Editing a helical minibinder against a putative restriction endonuclease domain

The starting design was a 70-residue minibinder that laid two helices against its target, a putative restriction endonuclease domain-containing protein from Gammaproteobacteria.

Target sequence: MGSLNHSLIQAQLTRLLPDENFTIAVELSLDVSQTDLSQFGLKVKEELKPDISLYEETYEPNPREDIVKMSKMPSLAIEILSPTQGFNDIFPKFKAYFALGVKSCWLVTPALESVAVYSVGQYKPYDIAHDTEVIDETLNIRLPPQKIFRKKKVGKLD

Starting binder sequence: NELEILKETYEYHKNMYERAKAKEKTGDPKMAKALKKILKKELKDLKEYLKKHIEDTKELEKKIDEILNE

Backbone model:
Amino acid sequence: MGSLNHSLIQAQLTRLLPDENFTIAVELSLDVSQTDLSQFGLKVKEELKPDISLYEETYEPNPREDIVKMSKMPSLAIEILSPTQGFNDIFPKFKAYFALGVKSCWLVTPALESVAVYSVGQYKPYDIAHDTEVIDETLNIRLPPQKIFRKKKVGKLD
Amino acid sequence: NELEILKETYEYHKNMYERAKAKEKTGDPKMAKALKKILKKELKDLKEYLKKHIEDTKELEKKIDEILNE
């Protein structure tokens, strides 16, 4: 499920995330076949496919072997909230991601121009109105929210 | 641990809501009203998540009662 804002922010994040010694994957399905997702309030066979996944390893396209569902969990899973989704739709997925070994999860809320950074036992929200950087301390990532949400002006001039 | 994250999520949205409410009086009321609506929706979704948790704990309590009433 997508939208123009979702698509624009997804593309922008892939440009801004660090890619040296990392791999950025977009909408890569995770292999969760050995986990009962109903324990997290998800459907038993729910597909877990983060909008953006970051791996702390280098992966390159391999024309001889194409992986349909990735068995290795990403270090970062990013979910960008579409207009029809809310906290109740996403937080159960984050619980599943953490149980599977993901280190950090970001909830990007386009309507608020905010990024909430979740790690095990921690929550820190950032937004364009109050912050100059989105900070993920676990992965040592720092991004200006103004660039994530494609803002060129700092303030209003009227 | 999870409860603390939920409390912090609430506090963030509450603080943004109070700021939007203040700007409605002294700034751009149209933008502030739109932001208040978005924040209420986010808090409604948080409330729905909490309701599921409450129902889960009630179901466990019922299972315990089944043994205790034997």

The binder's first helix ran past the target's F87, F91, Y123 and P125, with polar links to K95, D127 and H130. Its second helix covered target residues A111, L112 and the stretch from Q85 to K95. All structures and effects on binding here were computational predictions, never measurements. Each trial made one edit to the parent sequence, meaning the best design up to that point.

The first trial was Y12L, at a first-helix tyrosine that rested on the target's P125 and hydrogen-bonded to its D127. By the predictions, the edit appeared to compromise binding. The variant could not be placed reliably on the target. Leucine has neither a flat ring to lay against proline nor a hydroxyl to offer aspartate, and either loss could have mattered.

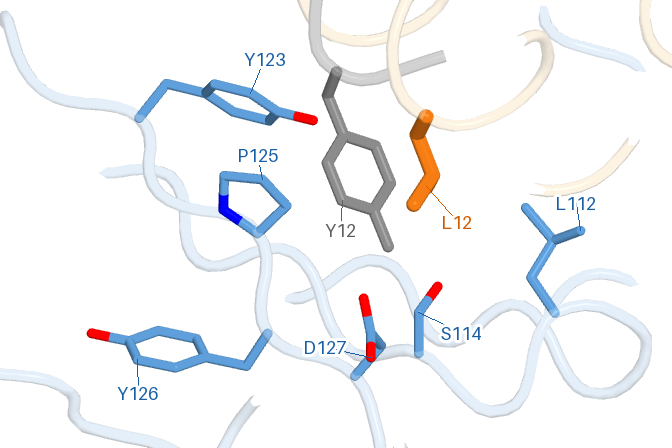
Y12L near target residues P125 and D127, with the old side chain gray, the new one orange and the target's residues blue. Dashes in these pictures mark polar contacts in a single prediction; the text counts only contacts that most of the models share.

L6Y replaced a first-helix leucine that leaned on the target's F87. In a word, predicted binding was worse. Again no dependable pose emerged, perhaps because a bulky, rigid ring could not fit beside the target's phenylalanines.

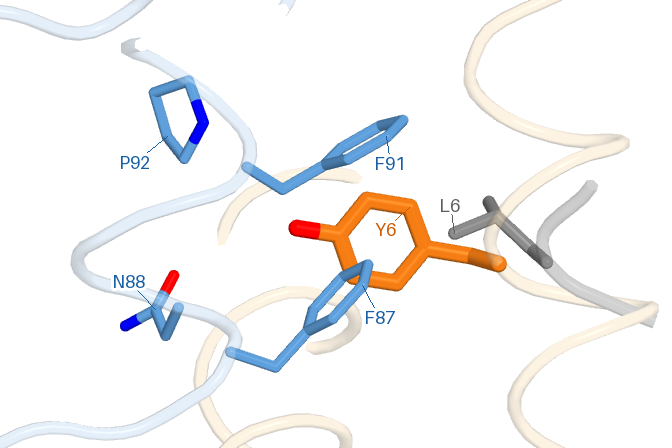
L6Y near target residues F87 and F91, with the variant laid onto the parent's pose.

D45S changed a second-helix aspartate lying against the target's G86 and F87. It seemed to enhance predicted affinity, and it entered the parent sequence. Serine hydrogen-bonded to the backbone of F87, while the binder's K41 moved its hydrogen bond from the backbone of target Q85 to that of P83. A small, neutral hydroxyl probably suited this close approach better than a charge did.

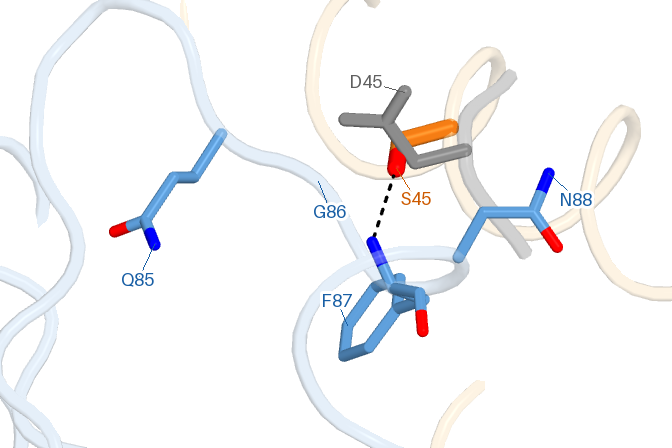
D45S beside target residues G86 and F87.

N1T altered the binder's first residue, which only grazed the target's G121. The edit appeared neutral for modelled binding and was not kept. Threonine made no lasting contact, as might be expected at a loose chain end.

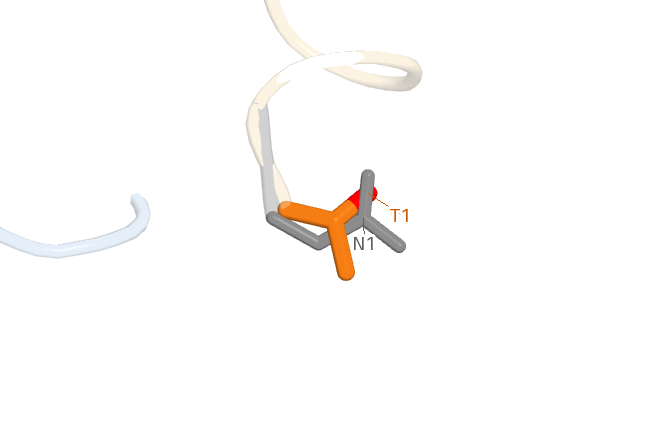
N1T, with no target residue close enough to be drawn.

H13N came next, at a first-helix histidine that brushed the target's F87 and L112. The one-word verdict on computed binding was worse, and the variant's placement was uncertain. Such faint contacts did not explain the loss, although asparagine's poor fit to helices may have contributed.

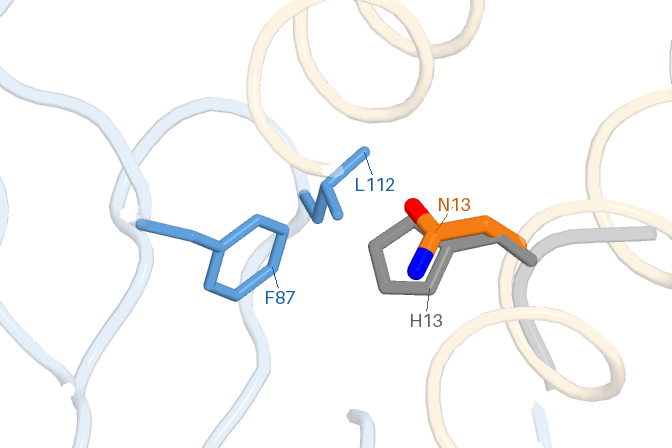
H13N near target residues F87 and L112.

E2D shortened the first-helix glutamate that formed a salt bridge with the target's K95. It seemed to leave predicted affinity intact, and the parent stayed as it was. Aspartate preserved the bridge and nestled against target F91 and K95, suggesting that either acid could reach the lysine.

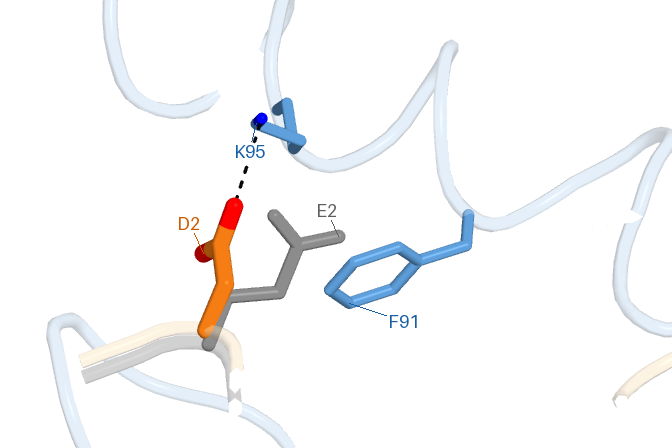
E2D with target residues F91 and K95.

E2G removed that same glutamate's side chain, the partner of target K95, altogether. In the model, this appeared to compromise binding. Glycine had no stable contact with the target. Taken with the aspartate result, this pointed to the negative charge as the useful feature, though glycine could also have loosened the helix.

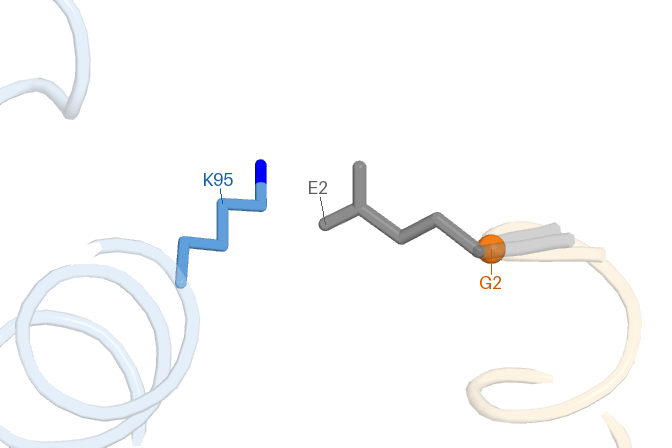
E2G near the target's K95.

K41V replaced the second-helix lysine that hydrogen-bonded to the backbone of the target's P83. Summed up in a word, the prediction was neutral, and the edit was set aside. Valine had no persistent target contact, so the lysine's bond was probably worth little, as is common for flexible side chains near solvent.

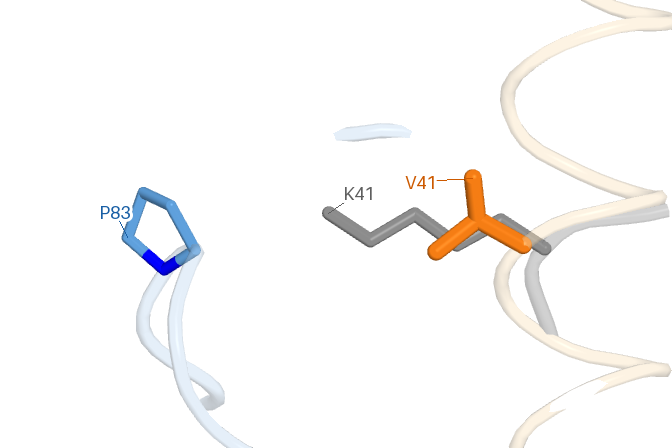
K41V near the target's P83.

I5R changed a first-helix isoleucine that sat against the target's Y118, G121 and Y123. It seemed to diminish predicted affinity sharply. No trustworthy pose was found. A long, charged side chain was probably a poor match for this largely aromatic patch, where it would have had to give up water.

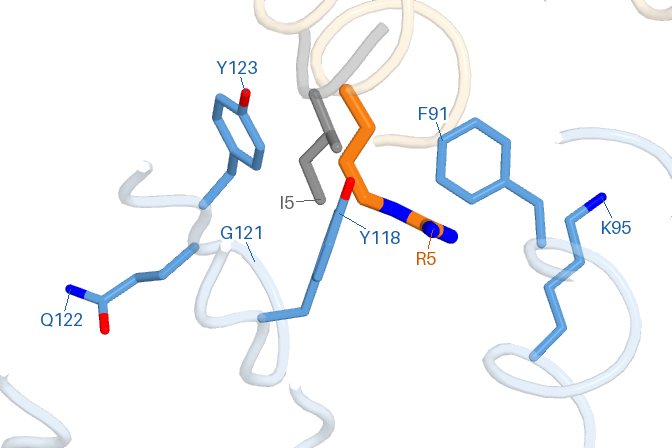
I5R near target residues Y118, G121 and Y123, with the variant laid onto the parent's pose.

Y49H edited a second-helix tyrosine that spanned the target's F87, N88, F91 and P92 and hydrogen-bonded to its K95. According to the calculations, it appeared to compromise binding. Histidine still touched F87, N88 and F91 and formed a hydrogen bond to N88, but it no longer reached P92 or K95. The smaller, more polar ring likely covered this surface less well.

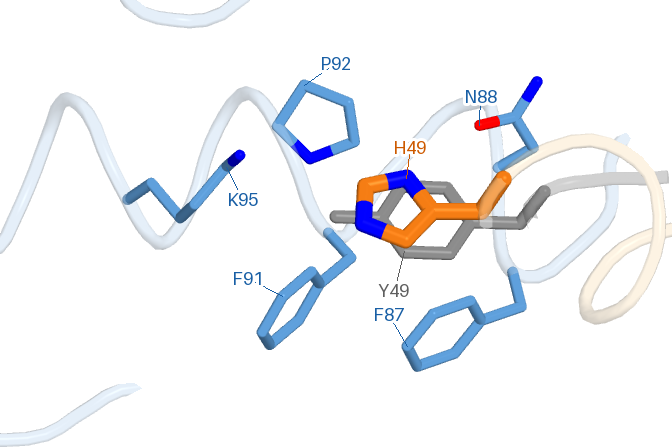
Y49H among target residues F87, N88, F91, P92 and K95.

Y49R put arginine in place of the same tyrosine, with its reach from target F87 to K95. The word for predicted binding was again worse. The binder adopted a different pose, in which arginine had no consistent target contact. Both substitutions suggested that the site preferred a large, uncharged aromatic ring.

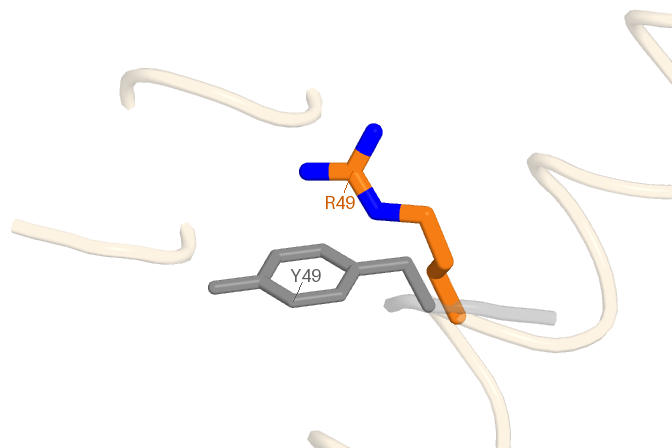
Y49R, with the old binder laid onto the new pose and no target residue close enough to be drawn.

E42L replaced a second-helix glutamate that lay against the target's L112. It seemed to enhance predicted affinity greatly, and it joined D45S in the parent sequence. Leucine touched the same L112, now pairing one nonpolar side chain with another and probably avoiding the cost of burying a charge. The binder's M16 also came to rest on L112, and its I5 on target Q122. Among the other shifts, binder R19 lost its hydrogen bond to target H130, and binder Y49 left target F87.

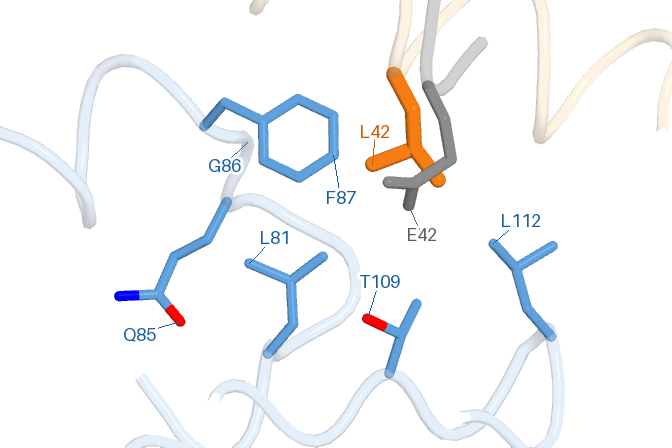
E42L near target residues L81, F87, T109 and L112.

R19E reversed the charge of a first-helix arginine that by now only skimmed the target's H130. As modelled, the edit appeared to compromise binding. Glutamate did hydrogen-bond to H130, while the binder's H53 lost touch with target G41. These changes offered no clear explanation, but they showed that a new hydrogen bond need not improve a design.

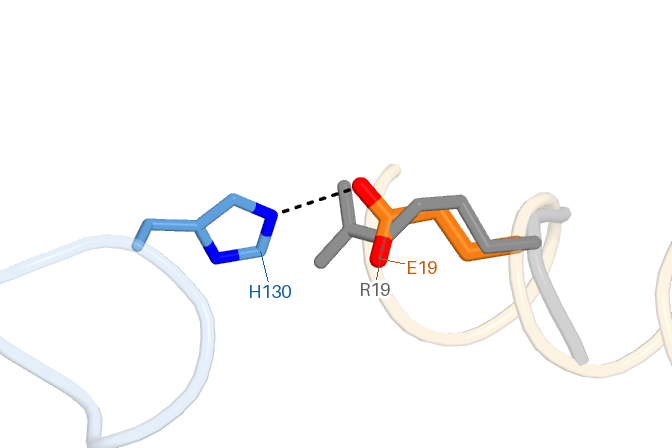
R19E beside the target's H130.

T9V changed a first-helix threonine that rested on the target's F87. In a word, predicted binding was better, and the edit was carried forward. Valine contacted target F87, F91 and Y123. It has nearly threonine's shape, with a methyl in place of the hydroxyl, which likely suited these aromatic surroundings. Elsewhere, binder E48 met target N88, and binder I5 slipped off target Y118.

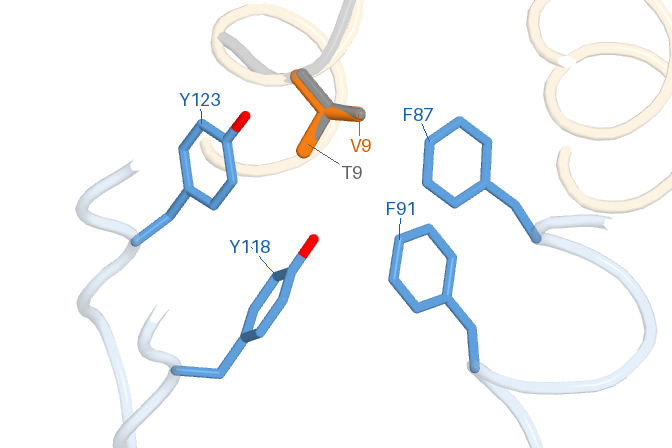
T9V among target residues F87, F91, Y118 and Y123.

L46Q replaced a second-helix leucine that also pressed on the target's F87. It seemed to diminish computed affinity severely. Glutamine still touched F87, but nearby contacts rearranged, with binder V9 leaving target F91 and binder H13 leaving F87. A polar amide in this greasy cluster was probably costly even though the contact survived.

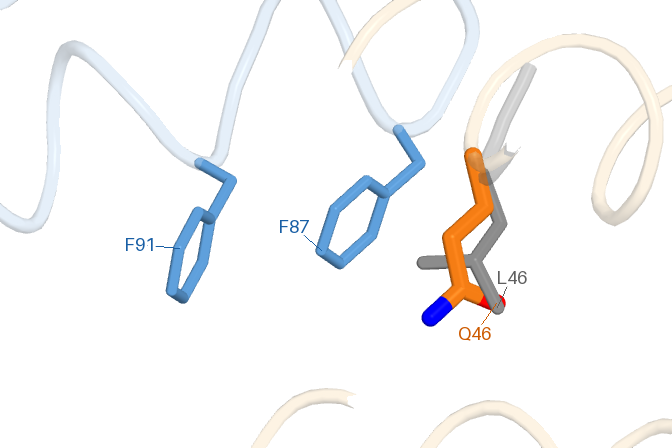
L46Q beside target residues F87 and F91.

L6M returned to the binder's L6, which now leaned on the target's F91. By the predictions, it appeared neutral for binding, so leucine stayed. Methionine held the F91 contact, and binder H53 picked up target P92. A flexible nonpolar chain could apparently adapt to a space that had not suited tyrosine.

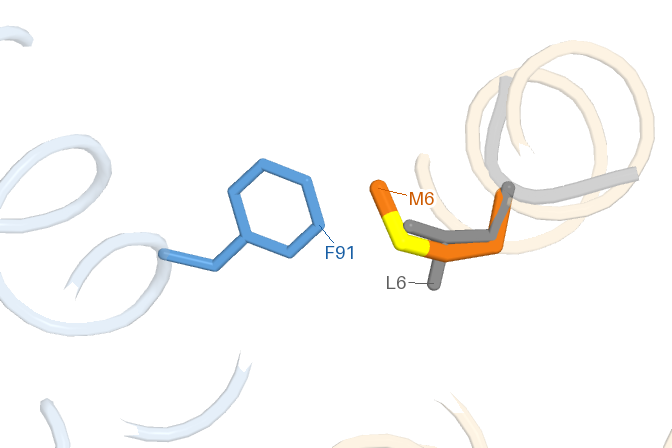
L6M against the target's F91.

I38T changed a second-helix isoleucine that lay on the target's A111. The word for its predicted effect on binding was neutral, and it was not adopted. Threonine made only glancing contact with target A111 and L112, suggesting that this spot on the rim contributed little.

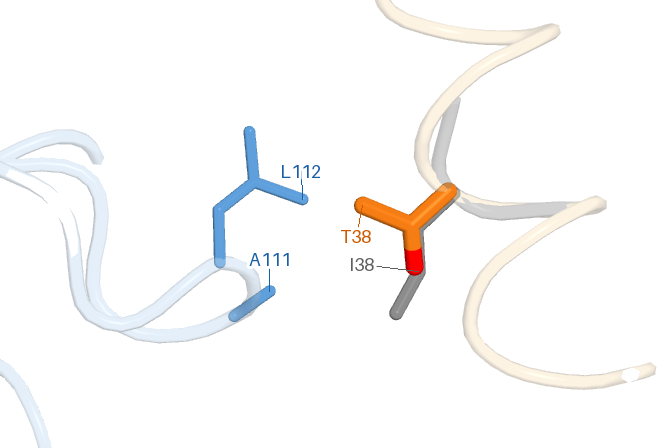
I38T near target residues A111 and L112.

The best design overall carried D45S, E42L and T9V. It was predicted to bind far better than the starting design, with a confidently modelled interface.

Final binder sequence: NELEILKEVYEYHKNMYERAKAKEKTGDPKMAKALKKILKKLLKSLKEYLKKHIEDTKELEKKIDEILNE

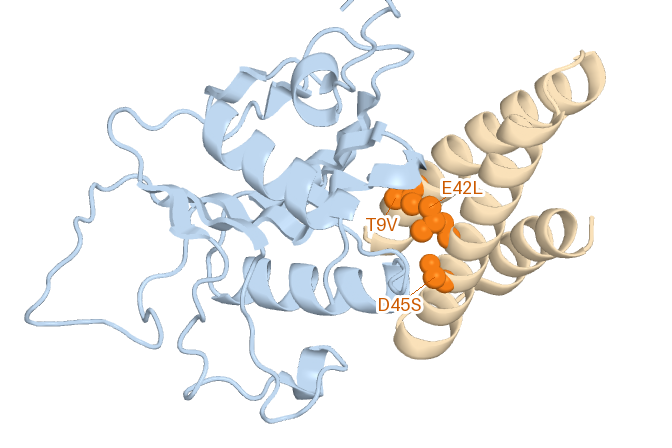
The whole final complex, with the target pale blue, the binder pale orange and the side chains that differ from the start as orange spheres.

The predictions favored a nonpolar center facing the target's F87, F91, L112 and Y123, supplied by binder I5, V9, L42 and L46, with leucine or methionine at position 6. Around it they favored tyrosine at binder position 12 for target P125 and D127, and tyrosine at 49 for target N88, F91 and P92. They also preferred an acid at binder position 2 for target K95, and a small hydroxyl at 45 for the backbone of target F87. Binder H13 and R19 were best left alone, for less clear reasons, while positions 1, 38 and 41 tolerated the edits tried. The things to avoid, by these predictions, were charged or polar side chains in the nonpolar center, a bulky ring at binder position 6, and the loss of either tyrosine or of the acid facing the target's K95.